# Mutating an antibody Fv against a DUF3802 protein

The target was a DUF3802 domain-containing protein from Colwelliaceae.

Target sequence: MKSLLKSIQYDMLDFIEGEDEGDADYTSEDVKLCITSLLEFMSSMASEAQTLESSKEHVKTVVLSLNSLNHQCGDCLIETDQREDICEFIKKVMSAANVVFSGDITEEWREW

Starting Fv: VH: QVQLVQSGAEVKKPGASVKVSCKAFGYISPMSAAHWVRQAPGQGLEWVGWIIIVFDVTNYAQKFQGRVTMTRDTSISTAYMELSRLRSDDTAVYYCARPDPDNQNSWIWGQGTMVTVSS VL: DIQMTQSPSSVSASVGDRVTIACRASESVSNKLNWYQQRPGKAPQLLIYAASNLQSGVPSRFSGSGSGTDFTLTINSLQPEDFATYYCQQLGTLPLTFGGGTKLEIK

This is the structural model for those sequences.
């Protein structure tokens, strides 16, 4: 879990450093907001016992938050690699909470 | 029913460390956090931090960064909070709390552990 | 960190009275606000979760309202067992933070 969050953060920060002058559509603060949203999701899932229904509300909250953040970043903050890692993070948290779900639990709300 | 049992009262000198344990009896989700909350005599409640047991992920209130360490031993269903470089204003009852598996919105609290720091 | 400000810090009231306790967050916490009752020597007990939802087993004379930054706990028709200290807690953002408490004393 810690290593997955660091991988997401590191990849986003590396993208900023590797960009040509003026091409970065997001800042290190946007990366911090993304990681904070994922930590808040983990917090919500850990702070009380979960059902499938309550877990879906937490997933909805974090996915909608990331939709908004990504839109503020011109839809450039979350690319294919970050999307895969974020979805994997969400799945791992769901699995640790013993919540069973088929398919992509984020798909209903995810715009990225 | 789930019950949390904490270690007994401690008396420490300034500069020492204390380690409080919180053992869970009954089932608690592996994802659930163990929260630590303290209350100085005659004062309000103060969140110290938490540990997500299954992932060993911690978050500490800024006031305690660098002095607190939260750990767990899943083999004995026990969470720990260690506070170092104790000061007299660390004198408090220290509670552990965990999500109630039978009540989505509630916590189960331990009985509290009195830590007294005096010279 | 989100600061939680409770008012009043204490209140004296009689059995049968109505009491209102306020809690203000320094930033929006949406509806992620709990109310607790604590009796001397005991751990806190949940009364209200998500700002307005009554916990199972809590008497209906307790109610909560508000969202965002301003929240209220109301106790209608006080009973002898209601003389305790009350805390709000935000759960919207880490670190979790409590209000300073409101001590409800018998007049």
């Amino acid at each position: 879990m810690k290593s997955l969050l660091k991988s997401i953060q590191y990849d986003m920060l590396d993208f900023i450093e590797g960009e040509d002058e003026g091409d970065a559509d997001y800042t290190s603060e946007d990366v911090k907001l993304c990681i904070t949203s994922l930590l808040e999701f983990m917090s919500s899932m850990a702070s009380e016992a979960q059902t499938l229904e309550s877990s879906k509300e937490h997933v909805k909250t974090v996915v909608l938050s990331l939709n908004s953040l990504n839109h503020q970043c011109g839809d450039c903050l979350i690319e294919t690699d970050q999307r895969e890692d974020i979805c994997e993070f969400i799945k791992k948290v769901m699995s640790a909470a013993n919540v069973v779900f088929s398919g992509d639990i984020t798909e209903e709300w995810r715009e990225w | 029913q789930v019950q949390l049992v904490q270690s007994g009262a401690e008396v420490k000198k300034p500069g020492a460390s204390v380690k409080v344990s919180c053992k869970a009896f009954g089932y608690i989700s592996p994802m659930s956090a163990a929260h630590w909350v303290r209350q100085a005599p005659g004062q309000g409640l103060e969140w110290v931090g938490w540990i997500i047991i299954v992932f060993d992920v911690t978050n500490y209130a800024q006031k305690f960064q660098g002095r607190v360490t939260m750990t767990r031993d899943t083999s004995i269903s026990t969470a720990y909070m260690e506070l170092s470089r104790l000061r007299s204003d660390d004198t408090a009852v220290y509670y552990c709390a965990r999500p109630d598996p039978d009540n989505q919105n509630s916590w189960i609290w331990g009985q509290g552990t009195m830590v007294t720091v005096s010279s | 960190d989100i600061q939680m400000t409770q008012s009043p810090s204490s209140v004296s009231a009689s059995v049968g009275d109505r009491v209102t306790i306020a809690c203000r967050a320094s930033e929006s916490v949406s509806n992620k606000l709990n109310w607790y009752q604590q009796r001397p020597g005991k751990a806190p007990q949940l009364l209200i979760y998500a700002a307005s939802n009554l916990q199972s087993g809590v008497p209906s004379r307790f109610s909560g309202s508000g969202s965002g930054t301003d929240f209220t706990l109301t106790i209608n028709s006080l009973q002898p067992e209601d003389f305790a200290t009350y805390y709000c807690q935000q759960l919207g953002t880490l670190p979790l933070t409590f209000g300073g408490g409101t001590k409800l004393e018998i007049k």

All structures and binding changes described here were predicted by computation, not observed in an experiment.

## CDR-H2

The first mutant was H:V54Y (H: and L: mark the heavy and light chains, target residues have no prefix, and each chain is numbered sequentially). Its predicted hold on the target was looser than that of the parent sequence, meaning the best design so far. H:V54 had only grazed A96, and with tyrosine there the Fv could not be placed reliably. The ring may have been too bulky, though so slight a contact explains little.

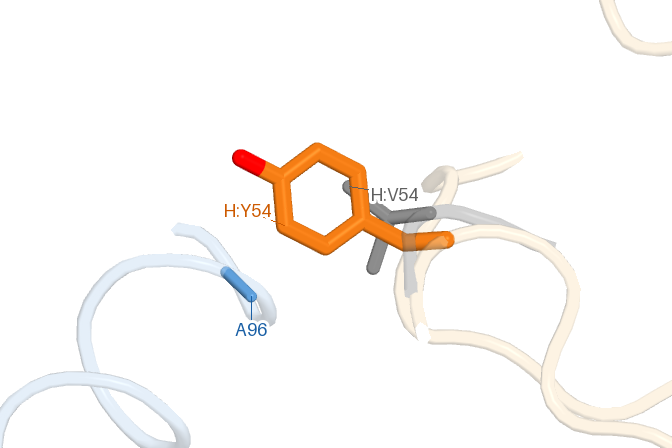
H:V54Y beside A96, with the old side chain in gray, the new one in orange and the target in blue. Dashes in these pictures mark polar contacts in a single prediction; the discussion ignores those that don't recur across predictions.

H:F55K brought a decline in predicted affinity from the parent sequence. The phenylalanine had rested against M1 and A96, whereas the lysine mutant had no well-defined binding mode. A charged tip is probably a poor substitute for a ring between two nonpolar residues.

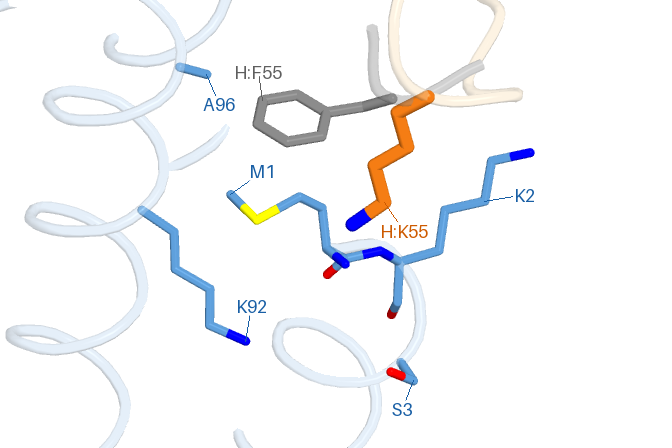
H:F55K laid onto the parent's pose, with target residues M1, K2, S3, K92 and A96.

For predicted binding, H:F55R was detrimental. Arginine offers a flat group, but the ring's contacts with M1 and A96 again gave way to an uncertain pose. Both results suggest that this patch prefers a hydrophobic partner, and the nearby K2 and K92 may also repel a positive charge.

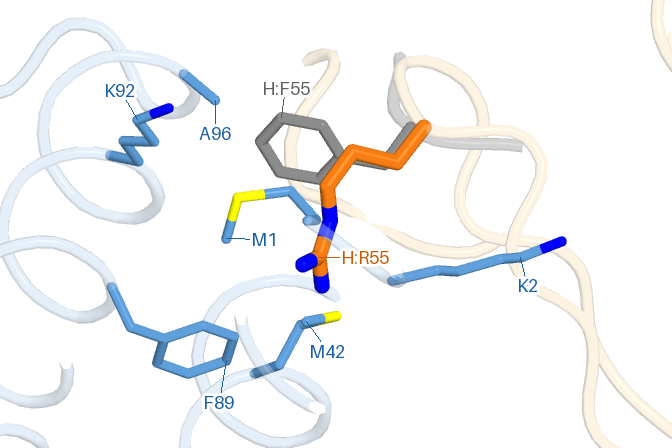
H:F55R laid onto the parent's pose, with target residues M1, K2, M42, F89, K92 and A96.

The H:I52Y mutant was predicted to bind worse. Isoleucine had fitted against M42 and A46, one helical turn apart, and no convincing complex emerged with tyrosine. The space there may suit only a compact aliphatic side chain.

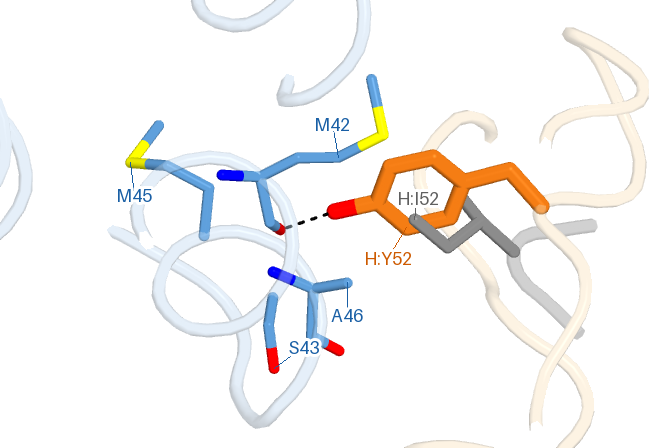
H:I52Y with target residues M42, S43, M45 and A46.

## Across the heavy-chain loops

H:W50Q + H:P99Q showed a loss in computed affinity. H:W50 had covered S43 and A46, while H:P99 in CDR-H3 had lain against S47 and E48. With two flexible, polar glutamines replacing these rings, the Fv found no dependable position. Lost packing is a plausible cause, but neither mutation was tested alone.

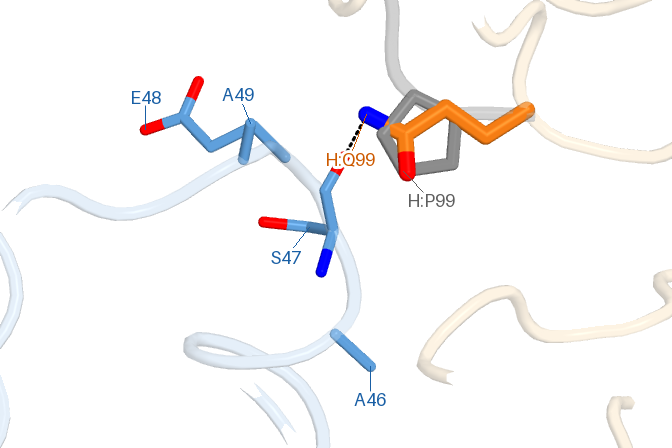
H:P99Q with target residues A46, S47, E48 and A49.

H:S29K + H:I52D yielded a binder expected to grip less firmly than the parent sequence. H:S29 in CDR-H1 had only brushed A96 and A97, and the mutant's pose was too uncertain to assign new contacts. Aspartate would put a charge where H:I52 had met the nonpolar M42 and A46, which is usually costly, although the lysine may have contributed.

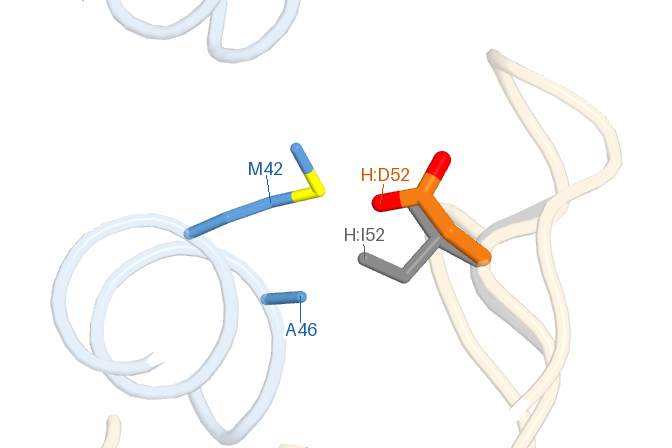
H:I52D laid onto the parent's pose, with target residues M42 and A46.

With H:P30Y + H:V57Q, the modelled hold was looser. H:P30 had sat at the fringe near A96 and N98, and H:V57 had leaned on K2 and M42. Neither replacement could be located with confidence. A polar amide beside M42 or an altered CDR-H1 shape could each have been responsible.

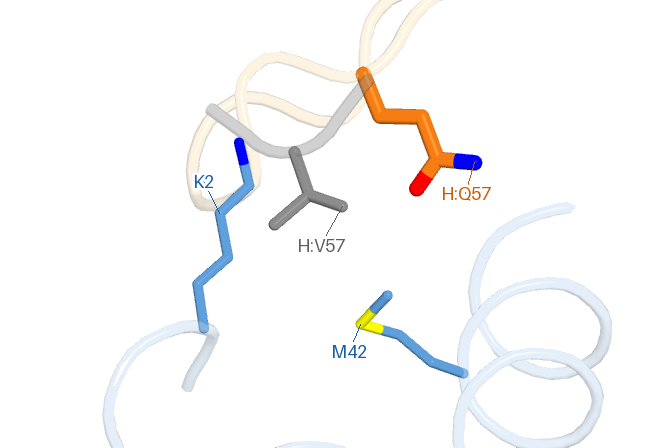
H:V57Q with target residues K2 and M42.

For H:P30L + H:W107Y, predicted affinity declined. H:P30 had made little contact, but H:W107 had hydrogen-bonded to the backbone of S47. Tyrosine holds its donor in a different place from tryptophan and might miss that bond. With no trustworthy pose and two mutations at once, this remained a guess.

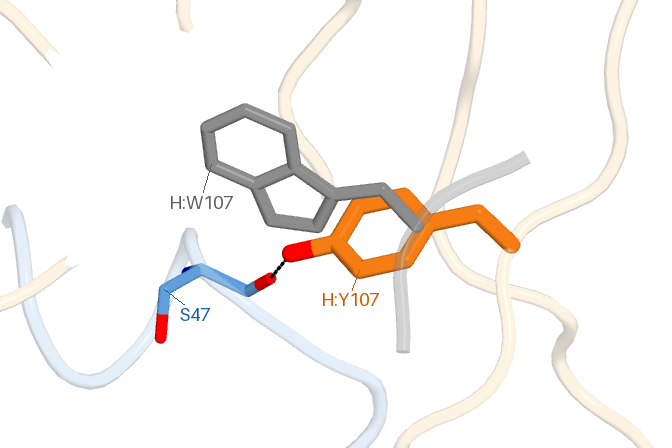
H:W107Y with target residue S47.

H:I52P was detrimental to modelled binding. The contacts with M42 and A46 gave way to an unresolved binding mode. Proline is nonpolar, but it has less reach than isoleucine and constrains the backbone, so shape seemed to matter here as well as hydrophobicity. The starting Fv remained the parent sequence.

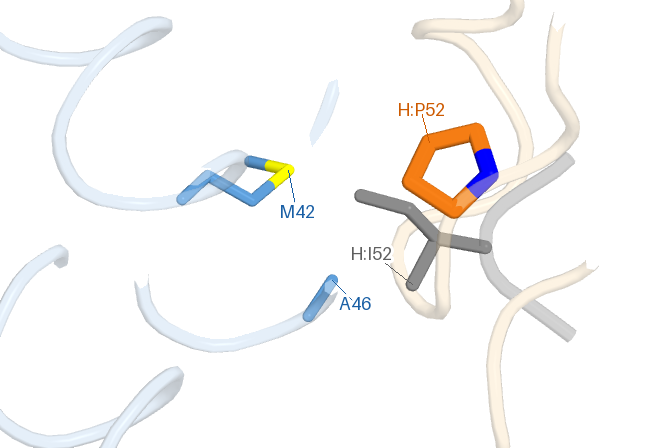
H:I52P laid onto the parent's pose, with target residues M42 and A46.

## CDR-H3 and CDR-L3

The H:Q104P + L:T93S mutant was predicted to bind far better. H:P104 lay against E48, as the glutamine had, while L:S93 formed a hydrogen bond to E40, which the threonine had scarcely reached. Proline may have stiffened CDR-H3, and the smaller serine may have oriented its hydroxyl more easily, but their contributions could not be separated.

The wider interface shifted too. H:W50 picked up L39, H:V57 picked up L5, and H:D56 formed a salt bridge with K2. Meanwhile, A46 lost its backbone hydrogen bond with H:A33 and its packing with H:I52, and H:P99 came off E48. Both mutations were carried forward.

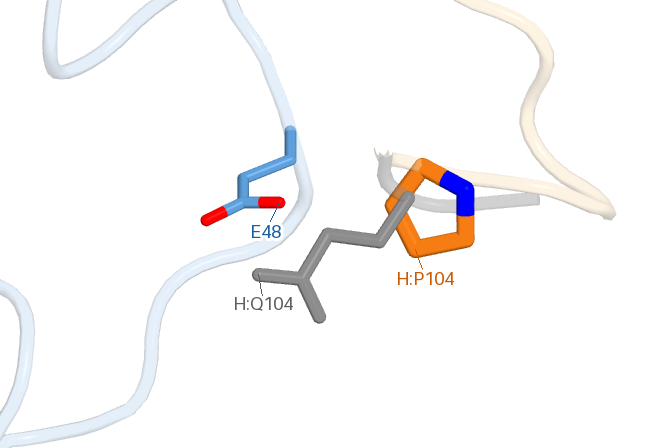
H:Q104P with target residue E48, the old binder laid onto the new pose.

## The edges of CDR-H1 and CDR-H2

H:P30K gave a gain in predicted affinity and joined the parent sequence. In the shifted interface the proline had no consistent target contact, and lysine only skimmed A96. The contacts did not explain the gain, though a change in loop flexibility is possible.

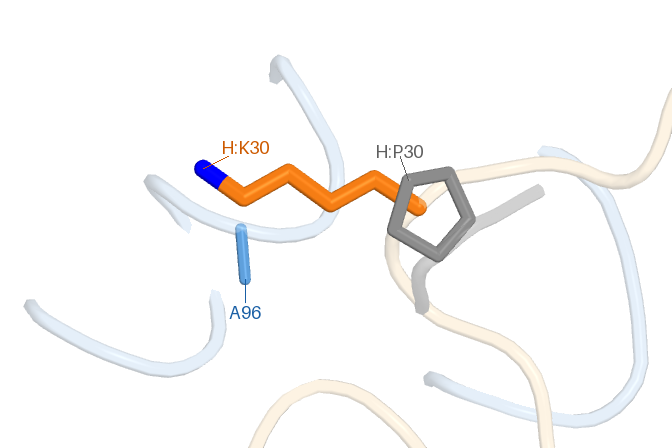
H:P30K with target residue A96.

H:N59Y yielded a binder expected to grip more firmly than the parent sequence. Asparagine had hardly reached the target's L39, whereas tyrosine packed against it. The ring probably gave that leucine a broader nonpolar surface than a short amide could. This mutation was also kept.

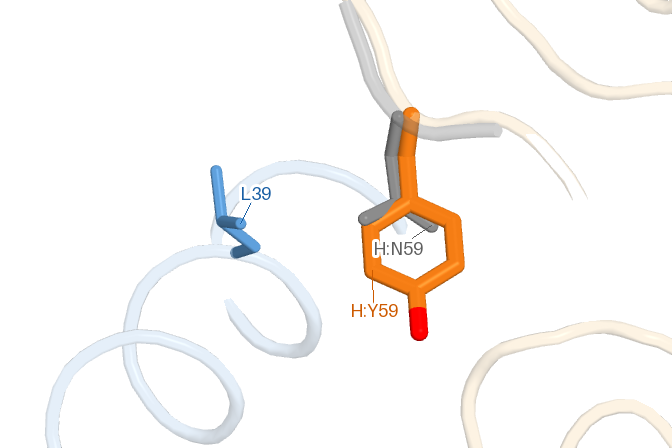
H:N59Y with target residue L39.

## Loops facing target residues L39 to E48

With H:D100G, the predicted hold was much looser. Aspartate had made only glancing contact with E48, and glycine made no lasting contact at all. Elsewhere, H:M31 lost its packing on M42. So large an effect from a marginal contact suggests a structural role, with glycine perhaps leaving CDR-H3 too flexible.

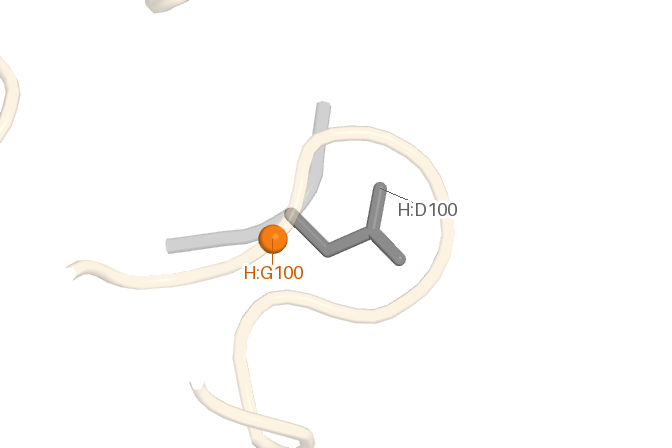
H:D100G, with no target residue close enough to be drawn.

L:L94H brought a steep decline in computed affinity. Leucine had packed against both L39 and E40 and made a backbone hydrogen bond to E40. Histidine preserved the E40 interactions but lost L39, and the parent's hydrogen bond from H:W50 to S43 also disappeared. As with H:N59Y, covering the target's L39 appeared to matter, and the more polar imidazole did not do that job.

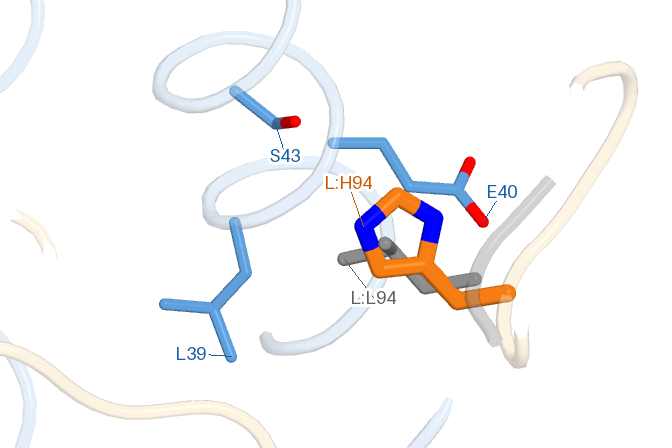
L:L94H with target residues L39, E40 and S43.

For predicted binding, L:S93D was strongly detrimental. In the current parent sequence, serine touched E40 only lightly. Aspartate placed a negative charge close to that glutamate, making repulsion the likely cause. H:W50 lost its L39 packing and S43 hydrogen bond, and H:F55 came off A96. New hydrogen bonds from H:S29 and H:M31 to the A96 backbone, and packing of H:M31 against V93, did not compensate.

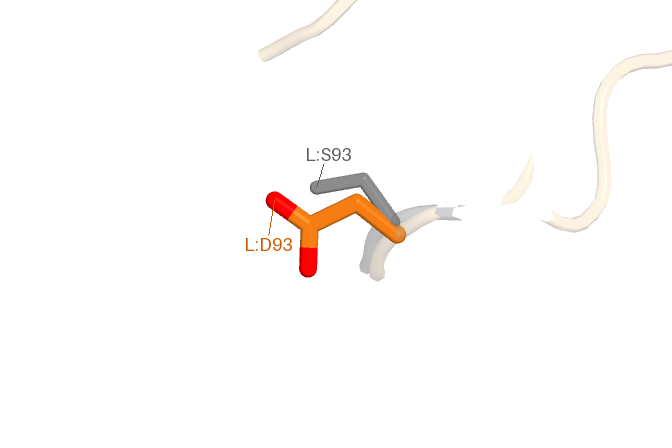
L:S93D, the old binder laid onto the new pose, with no target residue near enough to be drawn.

The H:I52F mutant was predicted to bind far worse. Isoleucine had by now packed only against M42, while phenylalanine reached M42, S43 and A46. H:V57 also gained K2, but packing was lost between H:M31 and M42, H:F55 and V93, and H:D56 and K2. The larger ring seemed to make its contacts at its neighbours' expense, in keeping with the tyrosine result.

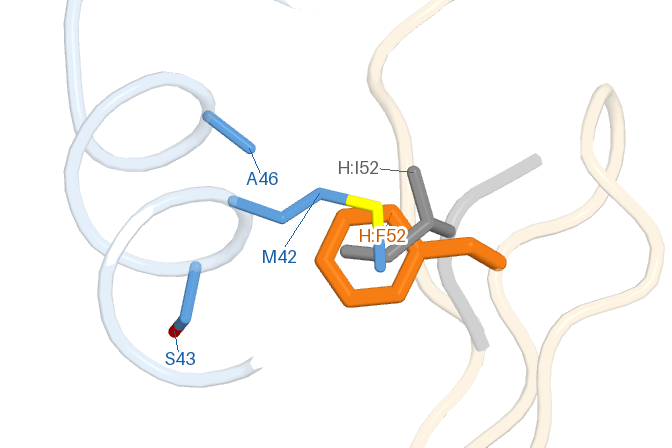
H:I52F with target residues M42, S43 and A46.

## The whole interface

The best design carried H:P30K + H:N59Y + H:Q104P + L:T93S. It was predicted to bind far better than the starting Fv, with a confidently modelled interface.

Final Fv: VH: QVQLVQSGAEVKKPGASVKVSCKAFGYISKMSAAHWVRQAPGQGLEWVGWIIIVFDVTYYAQKFQGRVTMTRDTSISTAYMELSRLRSDDTAVYYCARPDPDNPNSWIWGQGTMVTVSS VL: DIQMTQSPSSVSASVGDRVTIACRASESVSNKLNWYQQRPGKAPQLLIYAASNLQSGVPSRFSGSGSGTDFTLTINSLQPEDFATYYCQQLGSLPLTFGGGTKLEIK

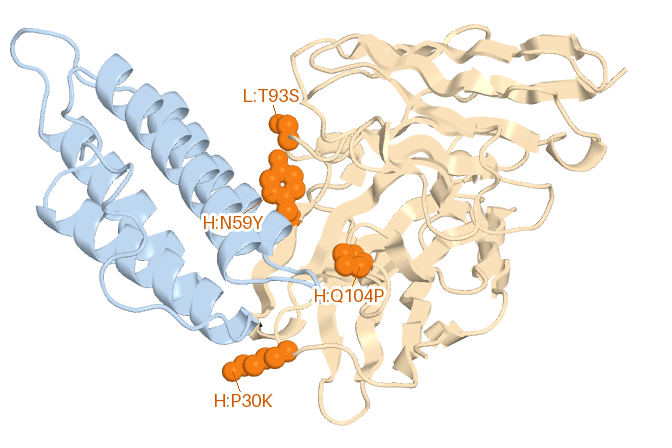
The final complex, with the target in pale blue, the binder in pale orange and side chains that differ from the start as orange spheres.

The predictions favored a hydrophobic center around the target's M42. H:M31, H:I52, H:F55 and H:V57 all met that methionine, and between them also covered M1, L5, M45, A46, V93, A96 and A97. Position H:52 did best with a compact, branched side chain, and H:55 with an uncharged ring. The target's L39 favored aromatic or aliphatic cover, supplied by H:W50, H:Y59 and L:L94.

Polar contacts surrounded this center: the H:D56 salt bridge with K2, and hydrogen bonds from H:W50 to S43, H:S29 to E48 and the L:L94 backbone to E40. H:P99 and H:P101 rested against S47 and E48, respectively. The predictions also favored H:K30, H:D100 and the pair H:P104 and L:S93, although none was a main contact in the final complex.

By the same predictions, the things to avoid were positive charge at H:55, aromatic rings or proline at H:52, glycine at H:100, histidine at L:94, and an acidic side chain at L:93 next to E40.